# Minibinder against an Aeromonas serine/threonine protein phosphatase

Target sequence: MGDLTDRGPDCTAALEWLAKPWFHPVCGNHDDYVCRYESCDRENWIQNGGGWFQQLTPDEQAAFAAHYRTLPLAIEVATPAGPVGLLHADCPFPSWQGLLDQLDAGVSGGRLRAIKNVCLWSRRRIERLDESGVEDLVALVVGHTPVGLPARLGNVYYIDTGGWYPDEGGFFTLLDLHTLMPLPPGTVR

Starting binder: MSRRRSSTDVLVANAHVPIPAGGSADLRLYIPDDDDDDDDGVRVLDITITRDGDDLHVETRRRRR

Folding the sequences together gives this model.
């Protein structure tokens, strides 16, 4: 399943959302499959909800990938309290500046792939209940690992509350980056 | 008011940045320059989103390494 919550694999709908000035998503692990569709492990992708993409024509696949390749791996948001970082899963370094230094240095393919793998897939922090946090940030906000309610480990905020599984009590969480408080359920504009 | 955007606009790792009237938000985006197996470098974009009443104006600048 892609990290965009569109209920259909409509290329036009995804592109319309990406054009909106208020909509700035990070690249998720499912979005990265789209970016690398020609070379990724398709059997693993299909097992993880990628069947919708396999039904597209080659031209549609290429168009989808071209737009998804514009998605940022990381976003830094300036706030009055300081910088807030956004990643899909986790930060591979104990500090945000450590990540930024690698990204700014123009890392090579193998090293970049290792960094991306942690950013997109790692569940190690939450599985170990690691509260050490990420330096040089007011907060790091991530999804990827579903939680029953928004949770925090150190300054790392987990806000994936299972929005695509409402029958199991899931809901979408929006976190206000100035207050670091979740908005009440059902108040999405 | 249409509800189309609110029902389908949430990402799993979504966040909300409040922008007061006459204010702005500053984002820095790190986008991999993915050329297959030889990924070299990351593109950095600075985005300023300015609120003017009910309108949002977006200014994007690509930073050079």
């Amino acid at each position: 399943m892609g990290d965009l919550t569109d209920r259909g694999p409509d290329c036009t709908a995804a592109l319309e959302w990406l054009a909106k000035p208020w909509f700035h998503p990070v690249c998720g692990n499912h979005d990265d499959y789209v970016c690398r569709y020609e070379s990724c492990d398709r059997e693993n992708w299909i097992q993880n909800g990628g069947g919708w993409f396999q039904q597209l024509t080659p031209d549609e696949q290429a168009a989808f990938a071209a737009h998804y390749r514009t998605l940022p791996l990381a976003i830094e948001v300036a706030t009055p309290a300081g910088p807030v970082g956004l990643l899909h899963a986790d930060c591979p370094f104990p500090s945000w500046q450590g990540l930024l230094d690698q990204l700014d240095a123009g890392v090579s393919g193998g090293r970049l792939r290792a960094i991306k793998n942690v950013c997109l897939w790692s569940r190690r922090r939450i599985e170990r209940l690691d509260e050490s946090g990420v330096e040089d940030l007011v907060a790091l906000v991530v999804g990827h690992t579903p939680v029953g309610l928004p949770a925090r480990l150190g300054n790392v905020y987990y806000i994936d509350t299972g929005g695509w599984y409402p029958d199991e009590g899931g809901f979408f969480t929006l976190l206000d980056l100035h207050t670091l408080m979740p908005l009440p359920p059902g108040t999405v504009r | 008011m249409s509800r189309r955007r609110s029902s389908t606009d949430v990402l799993v790792a979504n966040a909300h940045v409040p922008i007061p009237a006459g204010g702005s938000a500053d984002l820095r985006l790190y986008i991999p320059d993915d050329d297959d197996d030889d990924d070299d470098g990351v593109r950095v974009l600075d985005i300023t989103i300015t609120r003017d009443g009910d309108d949002l104006h977006v200014e994007t600048r690509r930073r050079r390494r």

All structures and effects on binding described here were computed, and none was confirmed by experiment.

## 1. H16A + D55E

The binder received H16A + D55E, and predicted binding improved over the starting design. A16, in the binder's second strand, kept the histidine's backbone hydrogen bonds to target L175 and L177 and added contact with target L174. A methyl group may suit that nonpolar neighbour, though the swaps were not tested separately. Position 55 stayed off the interface. This mutant became the reference, meaning the best design so far.

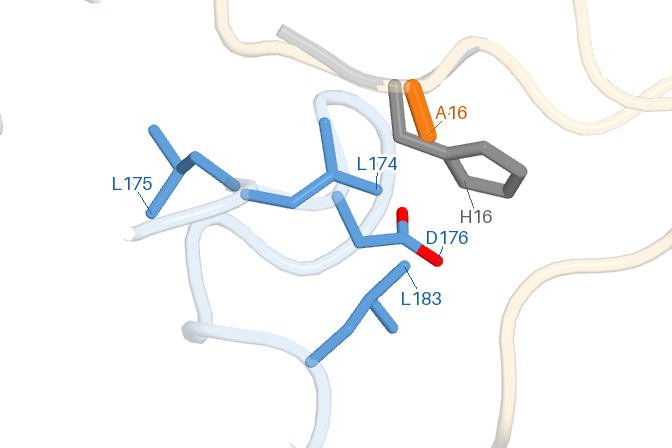
H16A beside target L174, L175, D176 and L183, with the old side chain gray, the new one orange and target residues blue. Each close-up shows one of several predicted models, with close polar atoms joined by dashes; a bond that most other predictions lack is treated as absent in the text.

## 2. R4L + R43F

According to the model, R4L + R43F decreased binding relative to the reference. Binder loop residue R4 had grazed target P184 and P185, and R43, in the fourth strand, had grazed target R69 and T70. Neither hydrophobic replacement found a lasting partner. Losing such faint contacts hardly explains the drop, but binder V12 and I47 also lost contact with target V77 and H24, respectively.

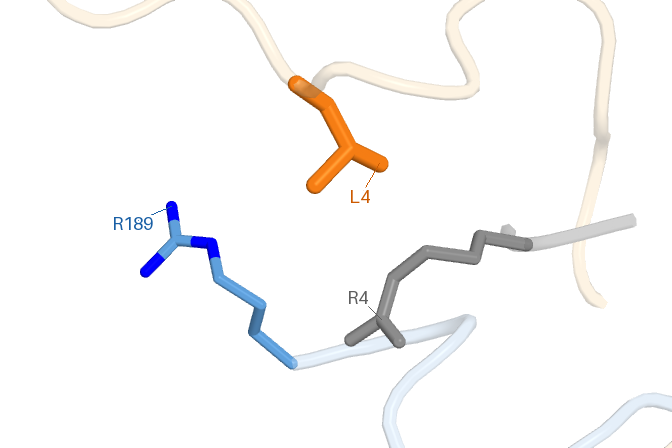
R4L and target R189, with the old binder overlaid on the new pose.

## 3. V17S + P18L

In predicted binding, the V17S + P18L mutant was impaired. On the binder's second strand, V17 had rested against target V77 and L177, whereas the small, polar serine engaged neither. L18 kept the proline's contact with target D176 but not with H178. The binder also moved, and its L11 came away from target W22. Reduced nonpolar contact is a plausible cause.

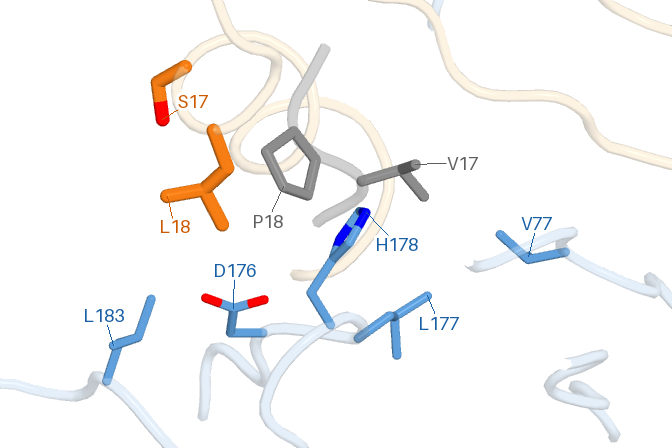
V17S + P18L with target V77, D176, L177, H178 and L183.

## 4. D9V + A15G + A16S

Judged against the reference, the modelled hold of D9V + A15G + A16S was neither firmer nor looser, and the reference stayed. Binder position 9 only brushed target W22 either way. G15 gave up alanine's close contact with target L175 and L177, while S16 lost target L174 but preserved the backbone hydrogen bonds. Small residues seemed tolerable here with that pairing intact.

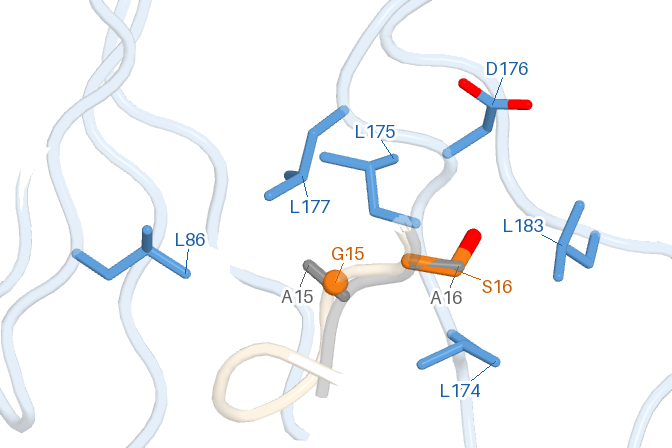
A15G + A16S with target L86, L174, L175, D176, L177 and L183.

## 5. N14G + D38P

For the binder carrying N14G + D38P, predicted association was favored over the reference, which it replaced. In the loop before the binder's second strand, N14 had contacted target I159 and made a backbone hydrogen bond to target L175. G14 touched that area only lightly, although neighbouring A13 gained contact with target L86. Loop position 38 remained off the interface. The contacts do not clearly explain the gain; glycine's flexibility or proline's rigidity may have suited the loops.

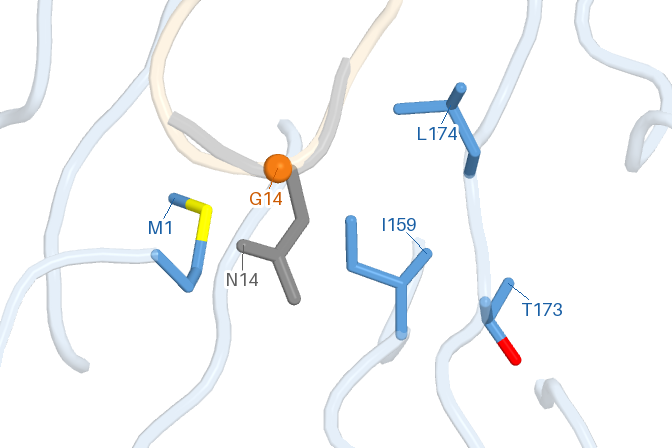
N14G with target M1, I159, T173 and L174.

## 6. A15P + V17Q

The swaps A15P + V17Q brought a large decline in predicted binding. P15 lost alanine's contacts with target L175 and L177, and polar Q17 merely skimmed target V77 and L177, where valine had fitted closely. The binder settled differently, and its R3 lost a salt bridge to target D176. Proline may have distorted the strand, while glutamine was probably a poor match for the nonpolar surface.

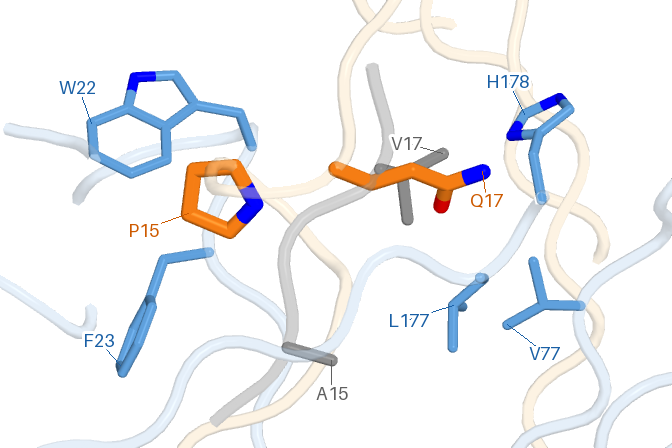
A15P + V17Q with target W22, F23, V77, L177 and H178, the old binder overlaid on the new pose.

## 7. R3Q + R65K

The model indicated that R3Q + R65K decreased binding. Near the binder's N-terminus, R3 had formed a salt bridge with target D176 and lain against L183; neutral Q3 only grazed target T187. At the C-terminus, K65 kept the charge but lost arginine's hydrogen bond to the backbone of target D104. Either loss could have contributed.

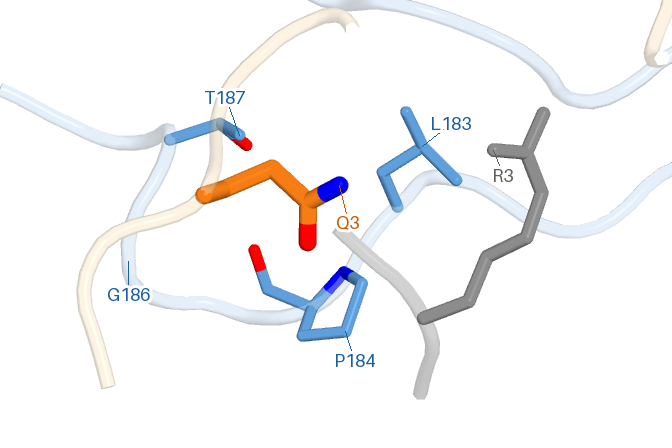
R3Q with target L183, P184, G186 and T187, the old binder overlaid on the new pose.

## 8. D9L + D33N + V44I

Computed binding of the D9L + D33N + V44I mutant was improved, making it the new reference. In the binder's first strand, D9 had hardly reached target L183, while L9 nestled against both L183 and V188, a reasonable setting for an aliphatic side chain. Binder positions 33 and 44 stayed in marginal contact with target L112 and D104, respectively. Binder L56 gained contact with target P21 and W22, and R3 lost its salt bridge, which was thus apparently dispensable here. No single swap could be credited.

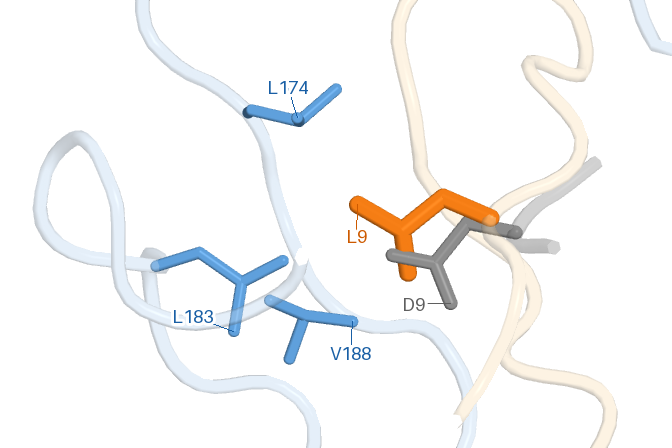
D9L with target L174, L183 and V188.

## 9. L11I + I31V

Against the reference, L11I + I31V had an essentially equal predicted hold and was not adopted. I11, in the binder's first strand, retained the backbone hydrogen bonds to target W22 and H24 and the contacts with W22 and L174, adding F23. V31, in the third strand, kept target T70 and P72 but lost L71. Both swaps preserved aliphatic character, which may explain the tolerance.

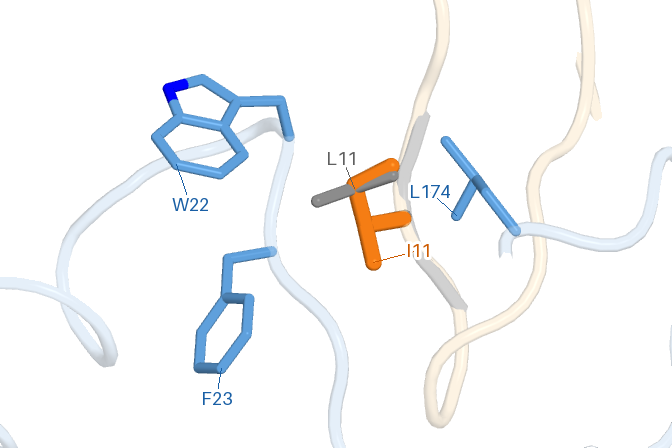
L11I with target W22, F23 and L174.

## 10. D26R + P32A

With D26R + P32A, modelled association was on par with the reference, which was retained. Both swaps lay in the binder's third strand. Position 26 bonded to target A78 through the backbone, which probably explains why a charge reversal was accommodated. A32 kept proline's contact with target L73 and added L112 and K116, without net benefit.

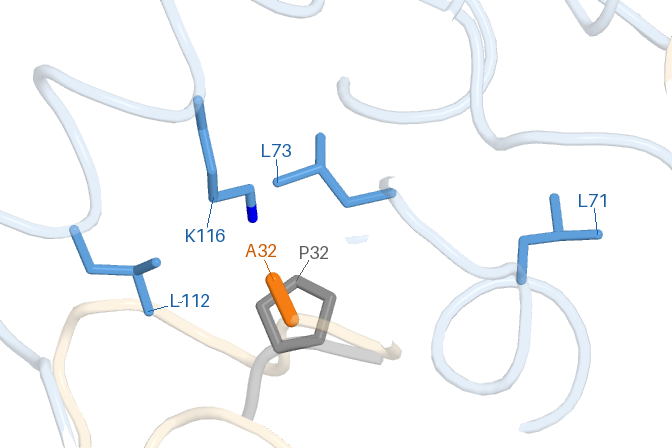
P32A with target L71, L73, L112 and K116.

## 11. R28H + L56Y

Introducing R28H + L56Y led to a steep decline in predicted binding. H28, in the binder's third strand, maintained backbone pairing with target E76 and added contact there, though histidine largely lacks arginine's positive charge. In the fifth strand, Y56 lost leucine's contacts with target P21 and W22. Binder L27 also parted from target I75. The lost hydrophobic contacts offer one explanation, but neither swap was tried alone.

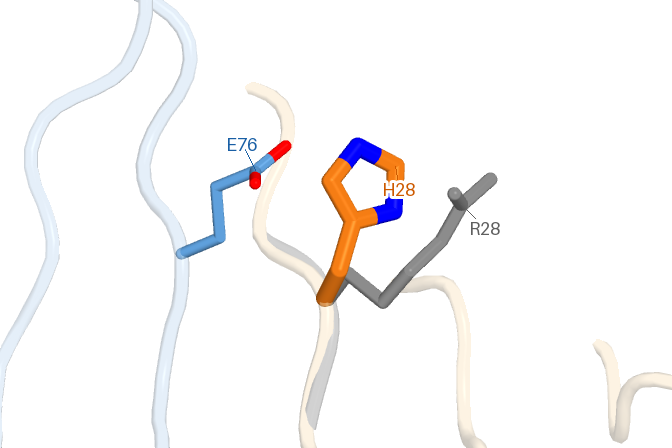
R28H with target E76.

## 12. A16L + I31V

According to the model, A16L + I31V weakened binding. Binder L16 preserved the backbone bonds and reached target L183 as well as L174, but binder L11 lost its contacts with target W22 and L174. V31 again lost target L71, as in the neutral mutant 9. One possibility is that the larger residue at 16 crowded L11 away from their shared partner, target L174.

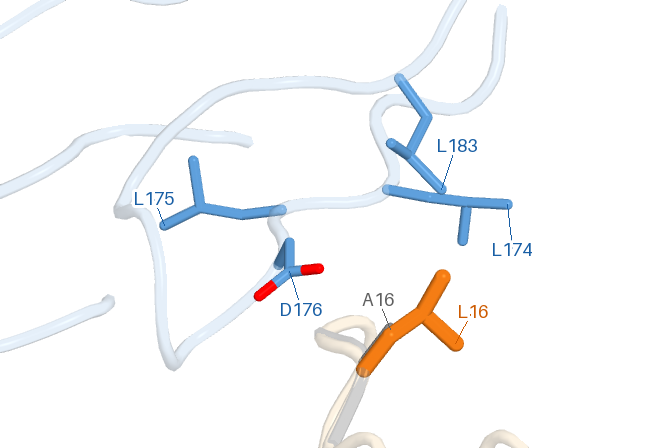
A16L with target L174, L175, D176 and L183.

## 13. L11F + A13I + I49L

Predicted binding of the L11F + A13I + I49L mutant was severely impaired. Binder F11 lay against target H24, V77, L86 and L177, without leucine's backbone bonds to W22 and H24. I13 lost alanine's backbone bond to target H24 and its contacts with V26 and L86. L49, in the fourth strand, loosened its contact with target H24. Extra bulk may have pushed the first strand out of register.

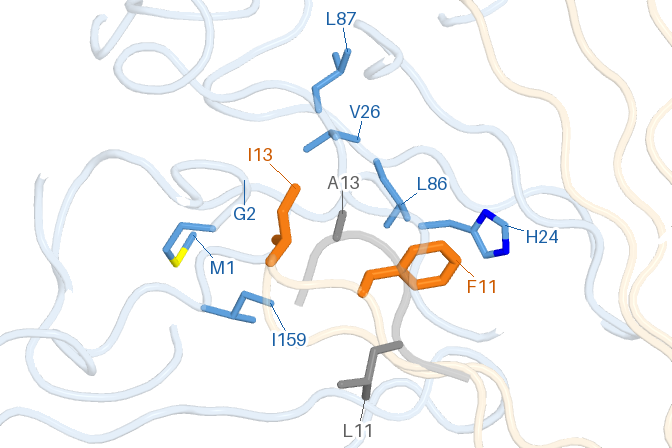
L11F + A13I with target M1, G2, H24, V26, L86, L87 and I159.

## 14. L11S + A13E + R65Y

Compared with the reference, the modelled hold of L11S + A13E + R65Y was far looser. Binder S11 and E13 lost the backbone bonds to target W22 and H24 and made only glancing contacts. Y65 gave up a faint contact with target D104. Serine was probably too small and polar to replace leucine, and glutamate ill suited to the surface of target V26 and L86.

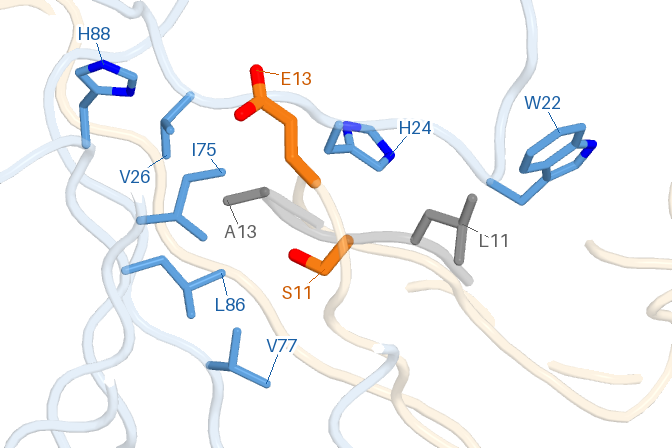
L11S + A13E with target W22, H24, V26, I75, V77, L86 and H88.

## 15. V10S + I31F + R65N

For V10S + I31F + R65N, predicted association was strongly disfavored relative to the reference. The binder shifted: S10 lost valine's nonpolar contact with target W22 and took over L11's backbone bonds to W22 and H24, suggesting that the first strand had slipped. Binder F31 touched target T70, L71 and P72 as isoleucine had, and N65 left target D104.

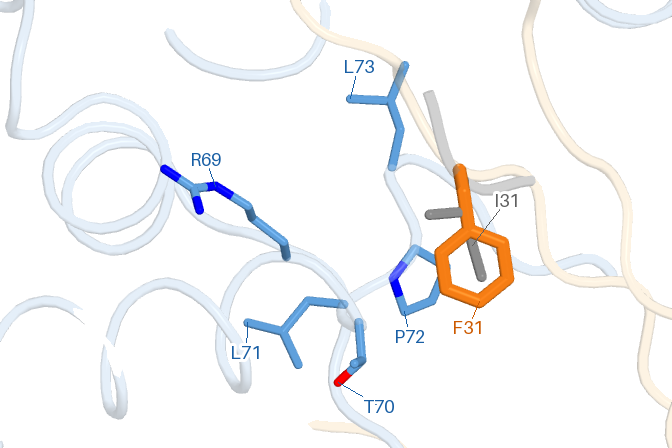
I31F with target R69, T70, L71, P72 and L73.

## 16. A15M + I31F

The swaps A15M + I31F produced a large drop in predicted binding. Binder M15 kept target L175 and L177 and extended to V141 and I159. F31 again retained isoleucine's partners, while binder L27 lost target I75. The contacts explain little of this drop, although either larger side chain may have strained the fit.

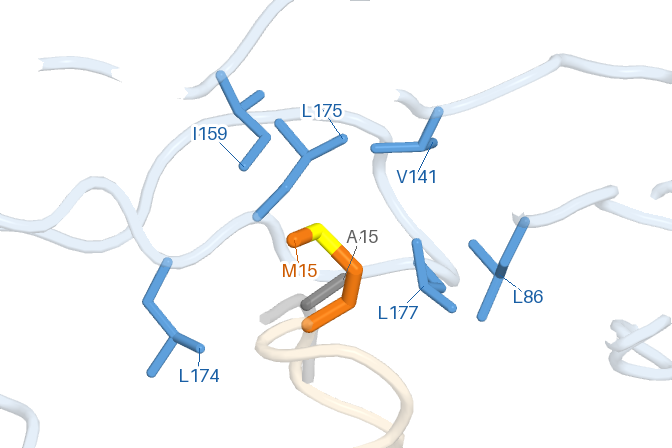
A15M with target L86, V141, I159, L174, L175 and L177.

## Final design

Mutant 8 was the best overall, carrying D9L + N14G + H16A + D33N + D38P + V44I + D55E. Its predicted binding was far better than the starting design's, with a confidently modelled interface.

Final sequence: MSRRRSSTLVLVAGAAVPIPAGGSADLRLYIPNDDDDPDDGVRILDITITRDGDELHVETRRRRR

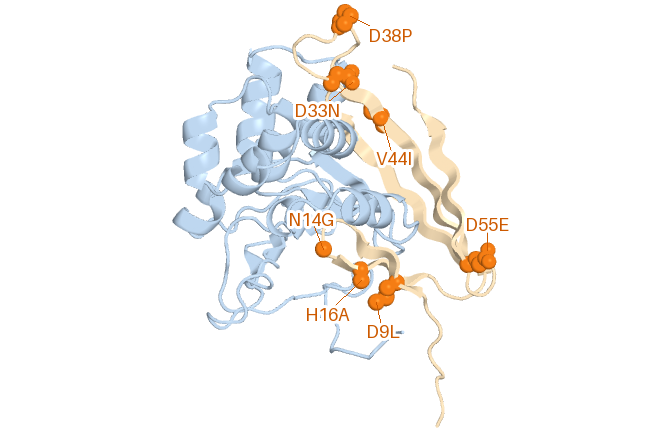
The final complex, with the target pale blue, the binder pale orange and side chains that differ from the start as orange spheres.

## What the target wants from a binder

The predictions favored backbone pairing along three stretches: binder 11 and 13 with target W22 and H24, binder 16 with target L175 and L177, and binder 26, 28 and 30 with the target's L73–A78 strand.

Around that framework, they favored moderate aliphatic side chains on the binder: leucine at 9 against target L183 and V188, valine at 10 and leucine or isoleucine at 11 against W22, valine at 17 against L177, isoleucine at 31 against T70–P72, and leucine at 56 against P21 and W22. Small residues were preferred at 13–16. Binder P18, V12, L27, L29 and Y30 supplied further contact, although the last four were never varied.

Since swaps always came in groups, the warnings are tentative. The predictions argue against bulk at 13, 15 and 16, proline at 15, aromatics at 11, 31 and 56, and polar residues at 10, 11, 13 and 17. Extra contacts alone did not ensure better predicted binding, and every mutant that broke the first strand's pairing fared worse.